Engineer: The target is Cyanovirin-N homolog from Tuber borchii.

Target sequence: MSYADSSRNAVLTNGGRTLRAECRNADGNWVTSELDLDTCIGNPNGFLGWGMQNFSHSSEDIKLEEGGRKLTCRPKTVDGGFRERQGIDLNRIQNVNGRLVFQ

Starting binder: DKREKLKMKLKSGKVLDVTIVSEPGYVERDGKEHHVQMFFAPANVKNLSKKEIEELAKKMKKEIKKRLDKKKEYDFEQVIVNGTLFIIAAEKV

Predicted complex (target, then binder):
């Protein structure tokens, strides 16, 4: 289960660090919501991980794929190189009454 | 994904909370997407000595190794970012 099950028009803004989507709330209305992914995704040495921070500060070519269900990018390693394009499922982002929440 | 909370006791008597997280990931290689299993084990090491960090890293790696698929190969990485030690095991593509 992810926010994408009850949300539409998901896009990335702010160079890929922010997820923006229209989320269906409990009343059935569509509410625009944003989540700063740098609060919940990190780049530990060229990998993407949940519960970490600031992945966008060291990642390039950040994309949203599969209708908003997958985030991909080229993350830097600590030595300044890049890993092959990495992806992470956005299954830890939920729509809670019209708000995007990392859970 | 799966999260497992562990307490790890060091020789110094300090006890650290460690969470081992298993998550699916993706790697693009040669224009093809590969689904891989990733393991992450973050631990706060701000108040640990270098010797304590080395000890903790060995214990964290040992616990991750128990959880790996024996039919697959994994790359291990260790990094400290802002006082957090990460042990990472990434399935090789």
């Amino acid at each position: 289960m992810s926010y994408a099950d009850s949300s539409r028009n998901a896009v990335l803004t702010n160079g890929g660090r922010t997820l923006r989507a229209e989320c269906r709330n409990a009343d059935g209305n569509w509410v625009t919501s944003e989540l700063d992914l740098d609060t919940c995704i990190g780049n530990p040495n060229g990998f993407l991980g949940w519960g970490m921070q600031n992945f966008s500060h060291s990642s390039e070519d950040i994309k949203l794929e599969e209708g908003g269900r997958k985030l991909t990018c080229r993350p830097k390693t600590v030595d300044g190189g890049f890993r092959e394009r990495q992806g992470i499922d956005l299954n830890r982002i939920q729509n809670v009454n019209g708000r995007l929440v990392f859970q | 994904d799966k999260r497992e909370k562990l307490k790890m006791k060091l020789k110094s008597g300090k006890v650290l909370d460690v969470t081992i997280v298993s998550e699916p990931g993706y790697v693009e290689r040669d224009g093809k997407e590969h689904h891989v299993q990733m393991f992450f084990a973050p631990a706060n090491v701000k108040n640990l000595s270098k010797k304590e960090i080395e000890e903790l890293a060995k214990k964290m790696k040992k616990e991750i190794k128990k959880r790996l698929d024996k039919k697959k190969e994994y790359d291990f990485e260790q990094v400290i970012v802002n006082g957090t030690l990460f042990i990472i095991a990434a399935e090789k593509v």

Analyst: All structures and binding outcomes here are computed predictions, not measurements.

Engineer: With the starting binder as the template, is p.Arg3Thr/p.Phe86Tyr/p.Ala90Val favourable or unfavourable for binding?

Analyst: Strongly favourable, by prediction. Binder Arg3 sits near the like-charged target Arg92, whereas Thr3 hydrogen-bonds to it. Binder position 86 still rests on target Pro44 and Met52, and position 90 on target Phe47. Relieved repulsion may help, but the edits arrive together, so none takes sole credit. This mutant becomes the template.

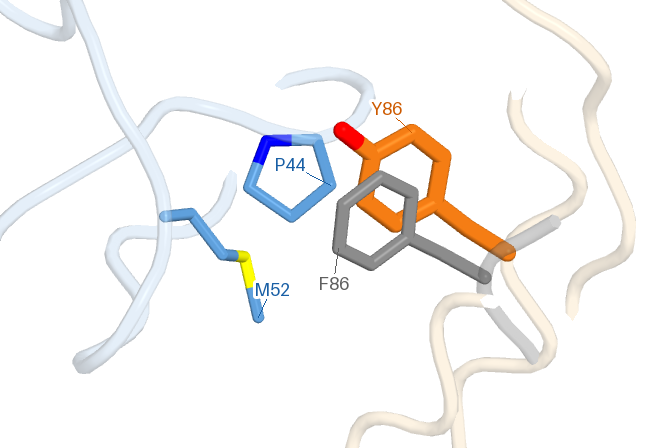
The p.Phe86Tyr edit beside target Pro44 and Met52, with the old side chain gray, the new one orange and target residues blue. Each close-up shows one of several predicted models, with close polar atoms joined by dashes; the text follows the consensus of the predictions, so the two can differ.

Engineer: After p.Phe40Val, does the binder attach better?

Analyst: No, it is predicted to attach less well. Binder Phe40, on strand 3, covers the target loop residues Pro44, Phe47, Leu48, Gly49 and Met52. Valine reaches only Phe47, and the binder docks differently. It is probably too small to span this patch.

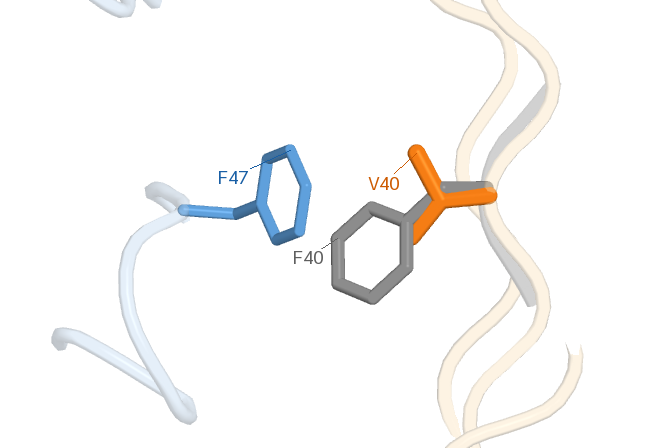
The p.Phe40Val edit near target Phe47, with the old binder laid onto the new pose.

Engineer: True or false: p.Val90Ser would favour binding.

Analyst: False; predicted binding is about unchanged. Both side chains touch target Phe47 from binder strand 5, so valine's extra hydrophobic surface seems dispensable. The template keeps Val90.

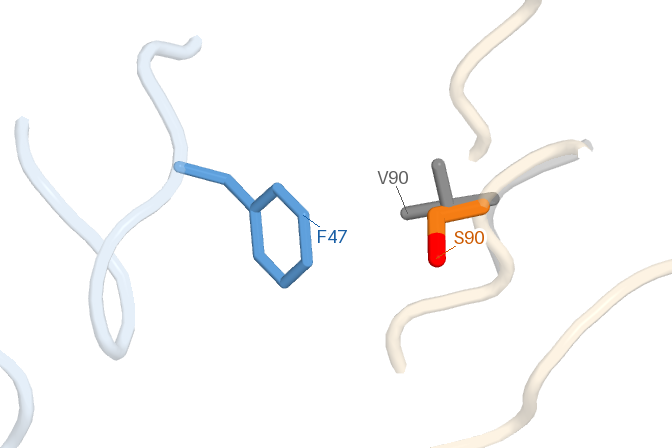
The p.Val90Ser edit beside target Phe47.

Engineer: Evaluate p.Thr3Ala/p.Glu28Gln/p.Tyr86Ile against the template.

Analyst: It is expected to underperform. Binder Ala3 cannot keep the hydrogen bond to target Arg92, and Ile86 holds target Pro44 but loses Met52. Binder Gln28 removes a like charge near target Glu84 and preserves the backbone bond with Arg85. The losses may outweigh that relief, though their shares are unresolved.

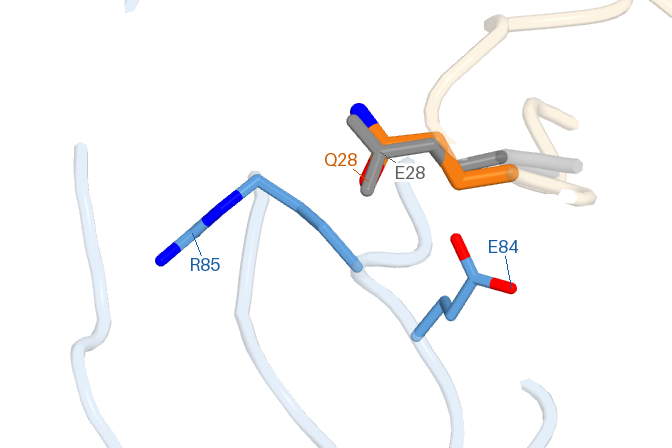
The p.Glu28Gln edit beside target Glu84 and Arg85.

Engineer: Claim: the p.Thr3Tyr mutant and the template bind about equally. True or false?

Analyst: False; the mutant is predicted to bind worse. Binder Tyr3 still hydrogen-bonds to target Arg92 and also lies against it, so local contacts do not explain the drop. Elsewhere, binder Val27 leaves target Gln86, and Glu23 loses its bond to the target Trp50 backbone while gaining other contacts. The larger ring may shift the fit.

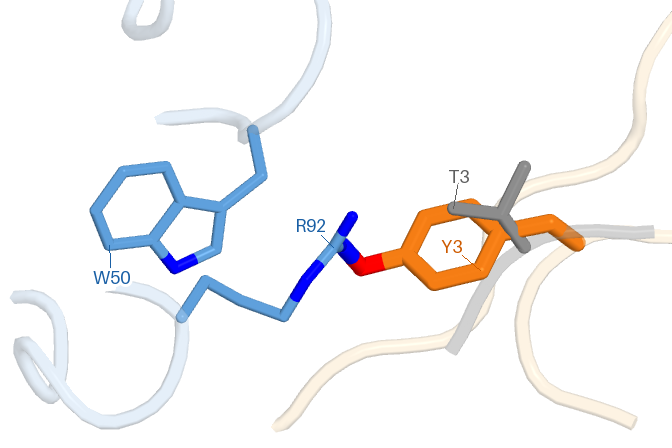
The p.Thr3Tyr edit with target Trp50 and Arg92.

Engineer: State whether p.Gly31Lys is favourable or unfavourable.

Analyst: Strongly unfavourable in the prediction. Gly31, in a binder loop, only grazes target Glu84, and lysine finds no lasting partner. Neighbouring binder Asp30 loses its backbone hydrogen bond to Glu84. Glycine allows backbone angles that other residues resist, and this loop may need them.

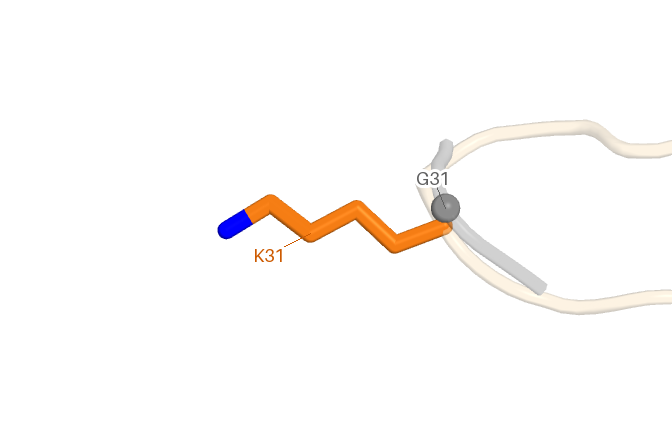
The p.Gly31Lys edit, with no target residue close enough to draw.

Engineer: Does p.Thr3Glu/p.Met38Trp/p.Val81Tyr make the binder attach better?

Analyst: No, modelled attachment is far weaker. Binder Glu3 loses the bond to target Arg92, despite their opposite charges. Binder Trp38 adds target Leu48 to the existing Phe47 contact, and position 81 goes from brushing target Val78 to resting on Met52 and Gln53. The added bulk may disturb the seating, but no edit can be singled out.

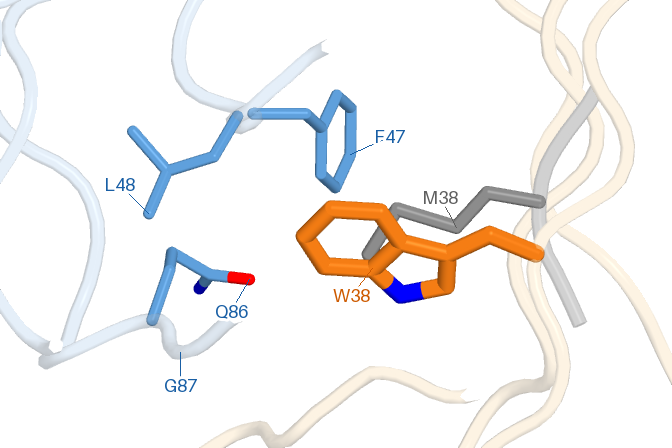
The p.Met38Trp edit with target Phe47, Leu48, Gln86 and Gly87.

Engineer: True or false: relative to the template, p.Pro42Phe would favour binding.

Analyst: True, as computed. Binder Pro42, on strand 3, makes no consistent contact, while phenylalanine reaches target Met52. Aromatic rings suit methionine's flexible, nonpolar side chain, and this one probably extends the hydrophobic patch around binder Phe40. The edit joins the template.

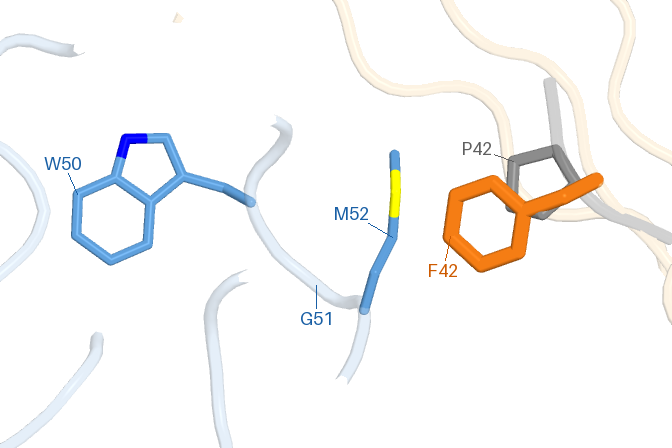
The p.Pro42Phe edit with target Trp50, Gly51 and Met52.

Engineer: How does p.Phe40Thr compare with this template?

Analyst: It is predicted to fall far short. Binder Thr40 keeps target Met52 but gives up Pro44, Phe47 and Gly49. A short, partly polar side chain probably leaves this nonpolar surface poorly covered.

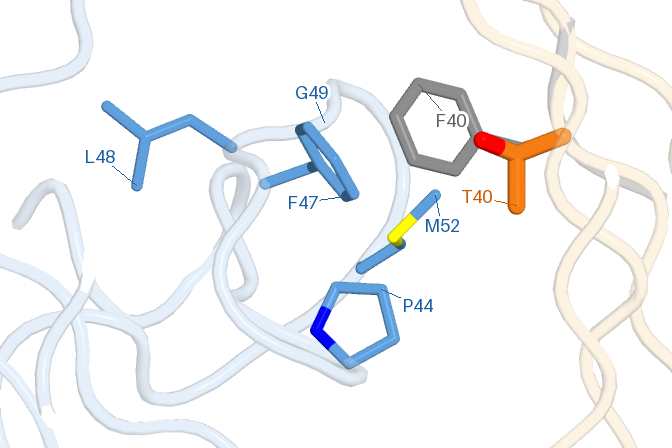
The p.Phe40Thr edit with target Pro44, Phe47, Leu48, Gly49 and Met52.

Engineer: Claim: with binder Phe42 in place, the p.Val90Ser mutant and the template bind about equally.

Analyst: True, by prediction. Serine again preserves the contact with target Phe47, suggesting that either small side chain serves. Val90 stays.

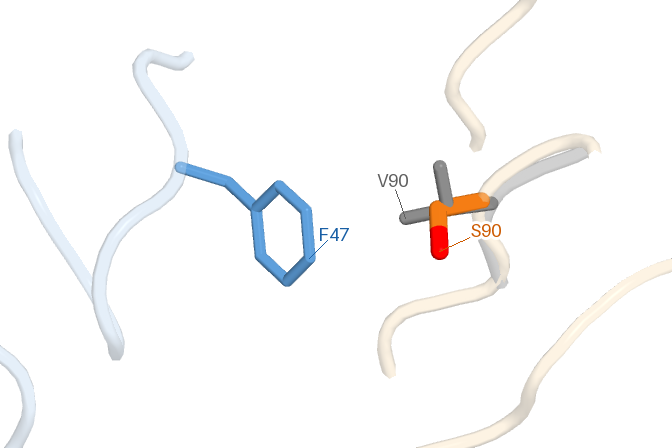
The p.Val90Ser edit next to target Phe47.

Engineer: Is p.Glu77Leu favourable or unfavourable?

Analyst: Unfavourable, as modelled. Binder Glu77, on strand 4, hydrogen-bonds to target Asn45 and forms a salt bridge with Arg83. Leucine trades these for nonpolar contact with target Phe47, which apparently does not repay the loss.

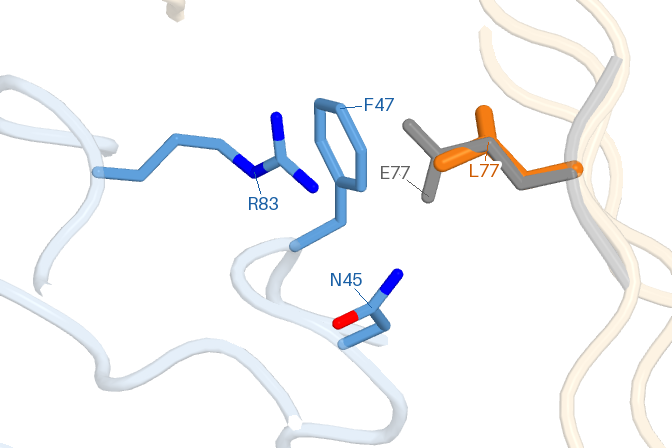
The p.Glu77Leu edit with target Asn45, Phe47 and Arg83.

Engineer: After p.Tyr86Phe, does the binder attach better?

Analyst: No, it is expected to attach about as before. Either ring lies on target Pro44 and Met52, so the hydroxyl appears to add little here. The template keeps Tyr86.

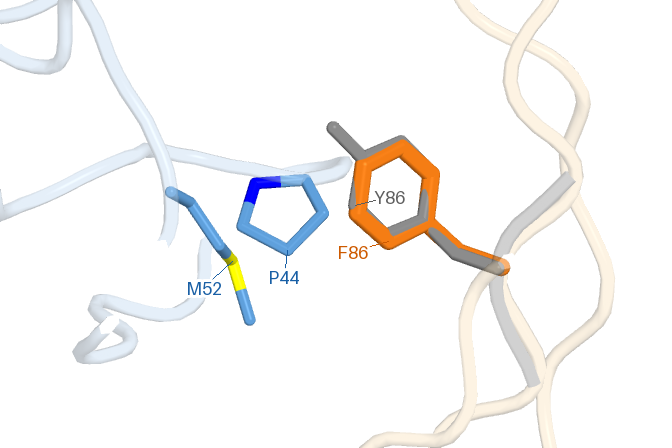
The p.Tyr86Phe edit beside target Pro44 and Met52.

Engineer: True or false: p.Phe40Ile would favour binding.

Analyst: False; computed binding is about the same. Binder Ile40 loses target Phe47 and Gly49 but holds both Pro44 and Met52, which neither valine nor threonine manages. Bridging those residues may matter more than having a ring, though a new contact between binder Val21 and target Trp50 could also compensate. Phe40 stays.

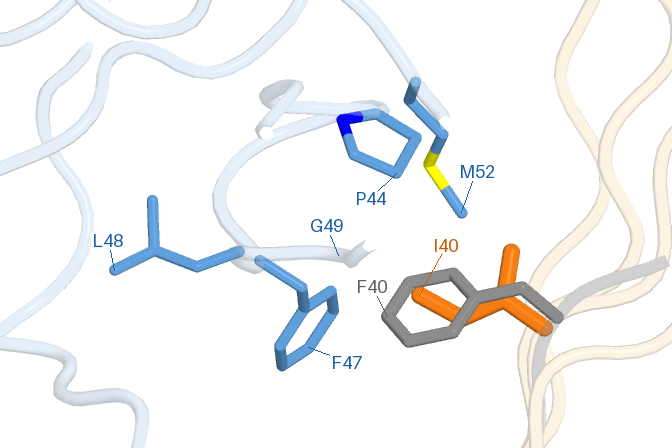
The p.Phe40Ile edit with target Pro44, Phe47, Leu48, Gly49 and Met52.

Engineer: Evaluate p.Tyr26Gln.

Analyst: It is predicted to underperform the template. Binder Tyr26, on strand 2, lies across the target strand residues Lys70, Gly87, Ile88 and Asp89, hydrogen-bonding to Asp89. Glutamine keeps the backbone pairing with Gly87 and bonds to Lys70, but loses Ile88 and Asp89. The backbone bond between binder Glu28 and target Arg85 also goes, so the ring may steady the paired strands.

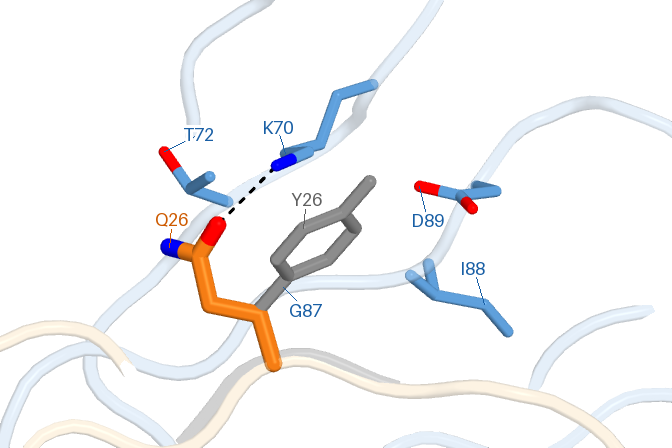
The p.Tyr26Gln edit with target Lys70, Thr72, Gly87, Ile88 and Asp89.

Engineer: Claim: the p.Ile88Leu mutant binds about as well as the template.

Analyst: False; its modelled binding is worse. Binder Ile88, on strand 5, touches target Pro44 and Phe47, while leucine keeps only Phe47. The side chains are the same size, so the position of the branch probably decides the fit.

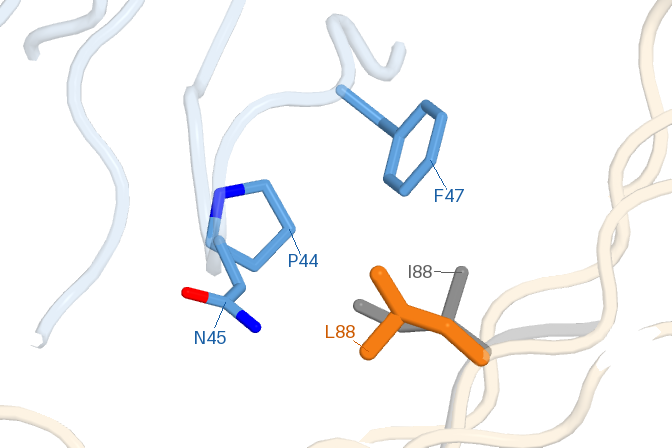
The p.Ile88Leu edit with target Pro44, Asn45 and Phe47.

Engineer: State whether p.Val27Leu/p.Phe40Leu/p.Ile88Trp is favourable or unfavourable.

Analyst: The prediction is strongly unfavourable. Binder Leu27 retains target Phe47 and Gln86, and Trp88 retains target Pro44 and Phe47, but Leu40 holds only target Met52. Hydrogen bonds from binder Thr3 to target Arg92 and from binder Tyr26 to target Asp89 disappear. Poor coverage at 40 and crowding at 88 are both plausible, and this mutant cannot separate them.

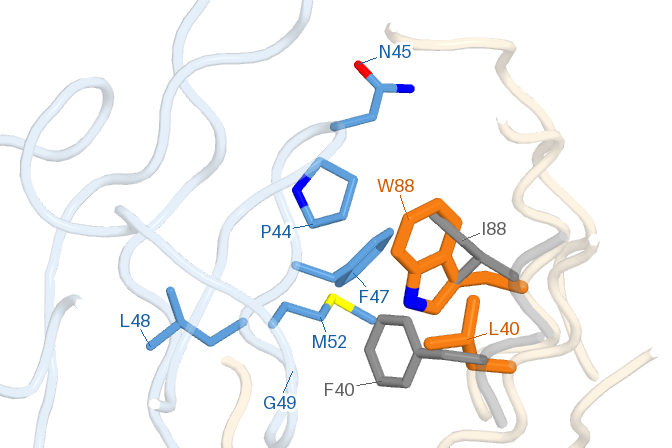
The p.Phe40Leu/p.Ile88Trp edits with target Pro44, Asn45, Phe47, Leu48, Gly49 and Met52.

Engineer: Does the binder attach better after p.Glu23Gln?

Analyst: Yes, it is predicted to. Binder Glu23, on strand 2, touches target Gly49 and Trp50 and hydrogen-bonds to the Trp50 backbone. Glutamine drops Gly49, keeps the Trp50 contacts and adds a bond to the target Leu48 backbone. Its amide can donate to a backbone carbonyl, as charged glutamate cannot, which likely explains the gain. The edit joins the template.

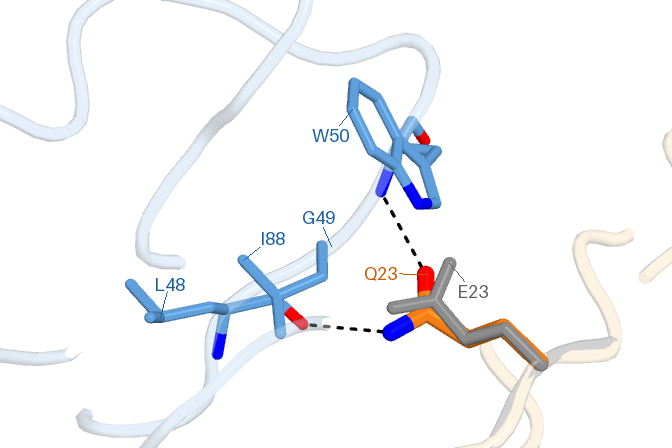
The p.Glu23Gln edit with target Leu48, Gly49, Trp50 and Ile88.

Engineer: True or false: p.Tyr26Gln/p.His35Arg/p.Tyr86Trp would favour binding.

Analyst: False; it is expected to weaken binding. Binder Gln26 again loses target Asp89, while Arg35 replaces histidine's hydrogen bond to Asp89 with a salt bridge. Binder Trp86 adds target Met52 to the Pro44 contact. Since p.Tyr26Gln fares worse alone, it probably contributes, and the other edits do not rescue it.

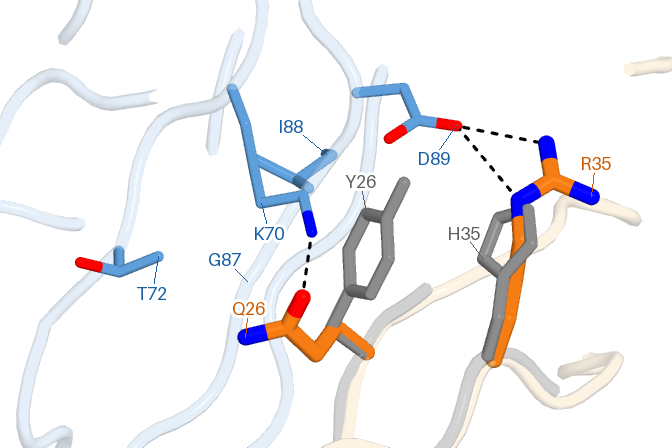
The p.Tyr26Gln/p.His35Arg edits with target Lys70, Thr72, Gly87, Ile88 and Asp89.

Engineer: Evaluate p.Arg29Lys/p.Lys65Glu/p.Val81Leu against the template.

Analyst: It is predicted to roughly match it. Binder position 29 only skims target Glu84 with either side chain, and position 65, on the binder's helix, makes no lasting contact. Binder Leu81 settles against target Pro44 and Val78, where valine merely brushes Val78, yet the mutant shows no net gain. The template is unchanged.

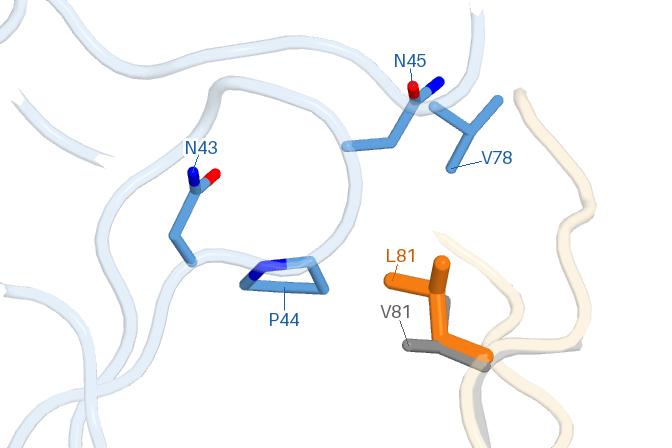
The p.Val81Leu edit with target Asn43, Pro44, Asn45 and Val78.

Engineer: Which design is best overall?

Analyst: The one carrying p.Arg3Thr/p.Glu23Gln/p.Pro42Phe/p.Phe86Tyr/p.Ala90Val. It is predicted to bind far better than the start, with a confidently modelled interface.

Final binder: DKTEKLKMKLKSGKVLDVTIVSQPGYVERDGKEHHVQMFFAFANVKNLSKKEIEELAKKMKKEIKKRLDKKKEYDFEQVIVNGTLYIIAVEKV

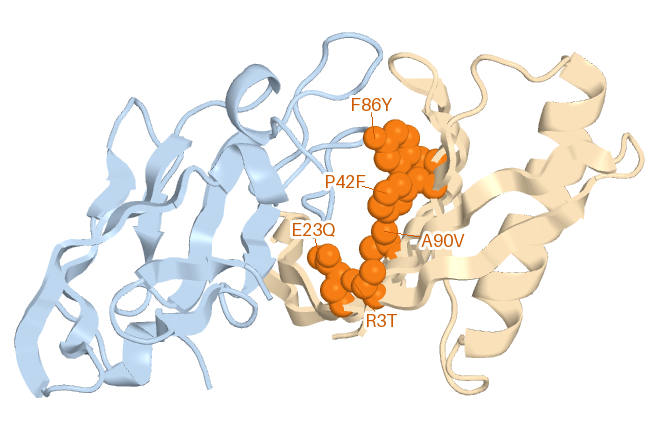
The whole final complex, with the target pale blue, the binder pale orange and side chains that differ from the start as orange spheres.

Engineer: What does this target want from a binder?

Analyst: The predictions favour a well-fitted hydrophobic surface over target Pro44, Phe47 and Met52. On the binder, that means phenylalanine or isoleucine at 40, phenylalanine at 42 and isoleucine at 88. Position 86 accepts tyrosine or phenylalanine, and 90 accepts valine or serine.

Around that patch, they favour backbone pairing of binder strand 2 with target Arg85 and Gly87, plus matched polar partners: binder Tyr26 for target Asp89, Gln23 for the target Leu48 and Trp50 backbone, Glu77 for target Asn45 and Arg83, and a small, neutral Thr3 for target Arg92.

They argue against valine or threonine at binder position 40, leucine at 77 or 88, glutamine at 26, tyrosine at 3 and lysine in place of Gly31. Extra bulk warrants caution, since every mutant introducing tryptophan fares worse, although each also carries other edits.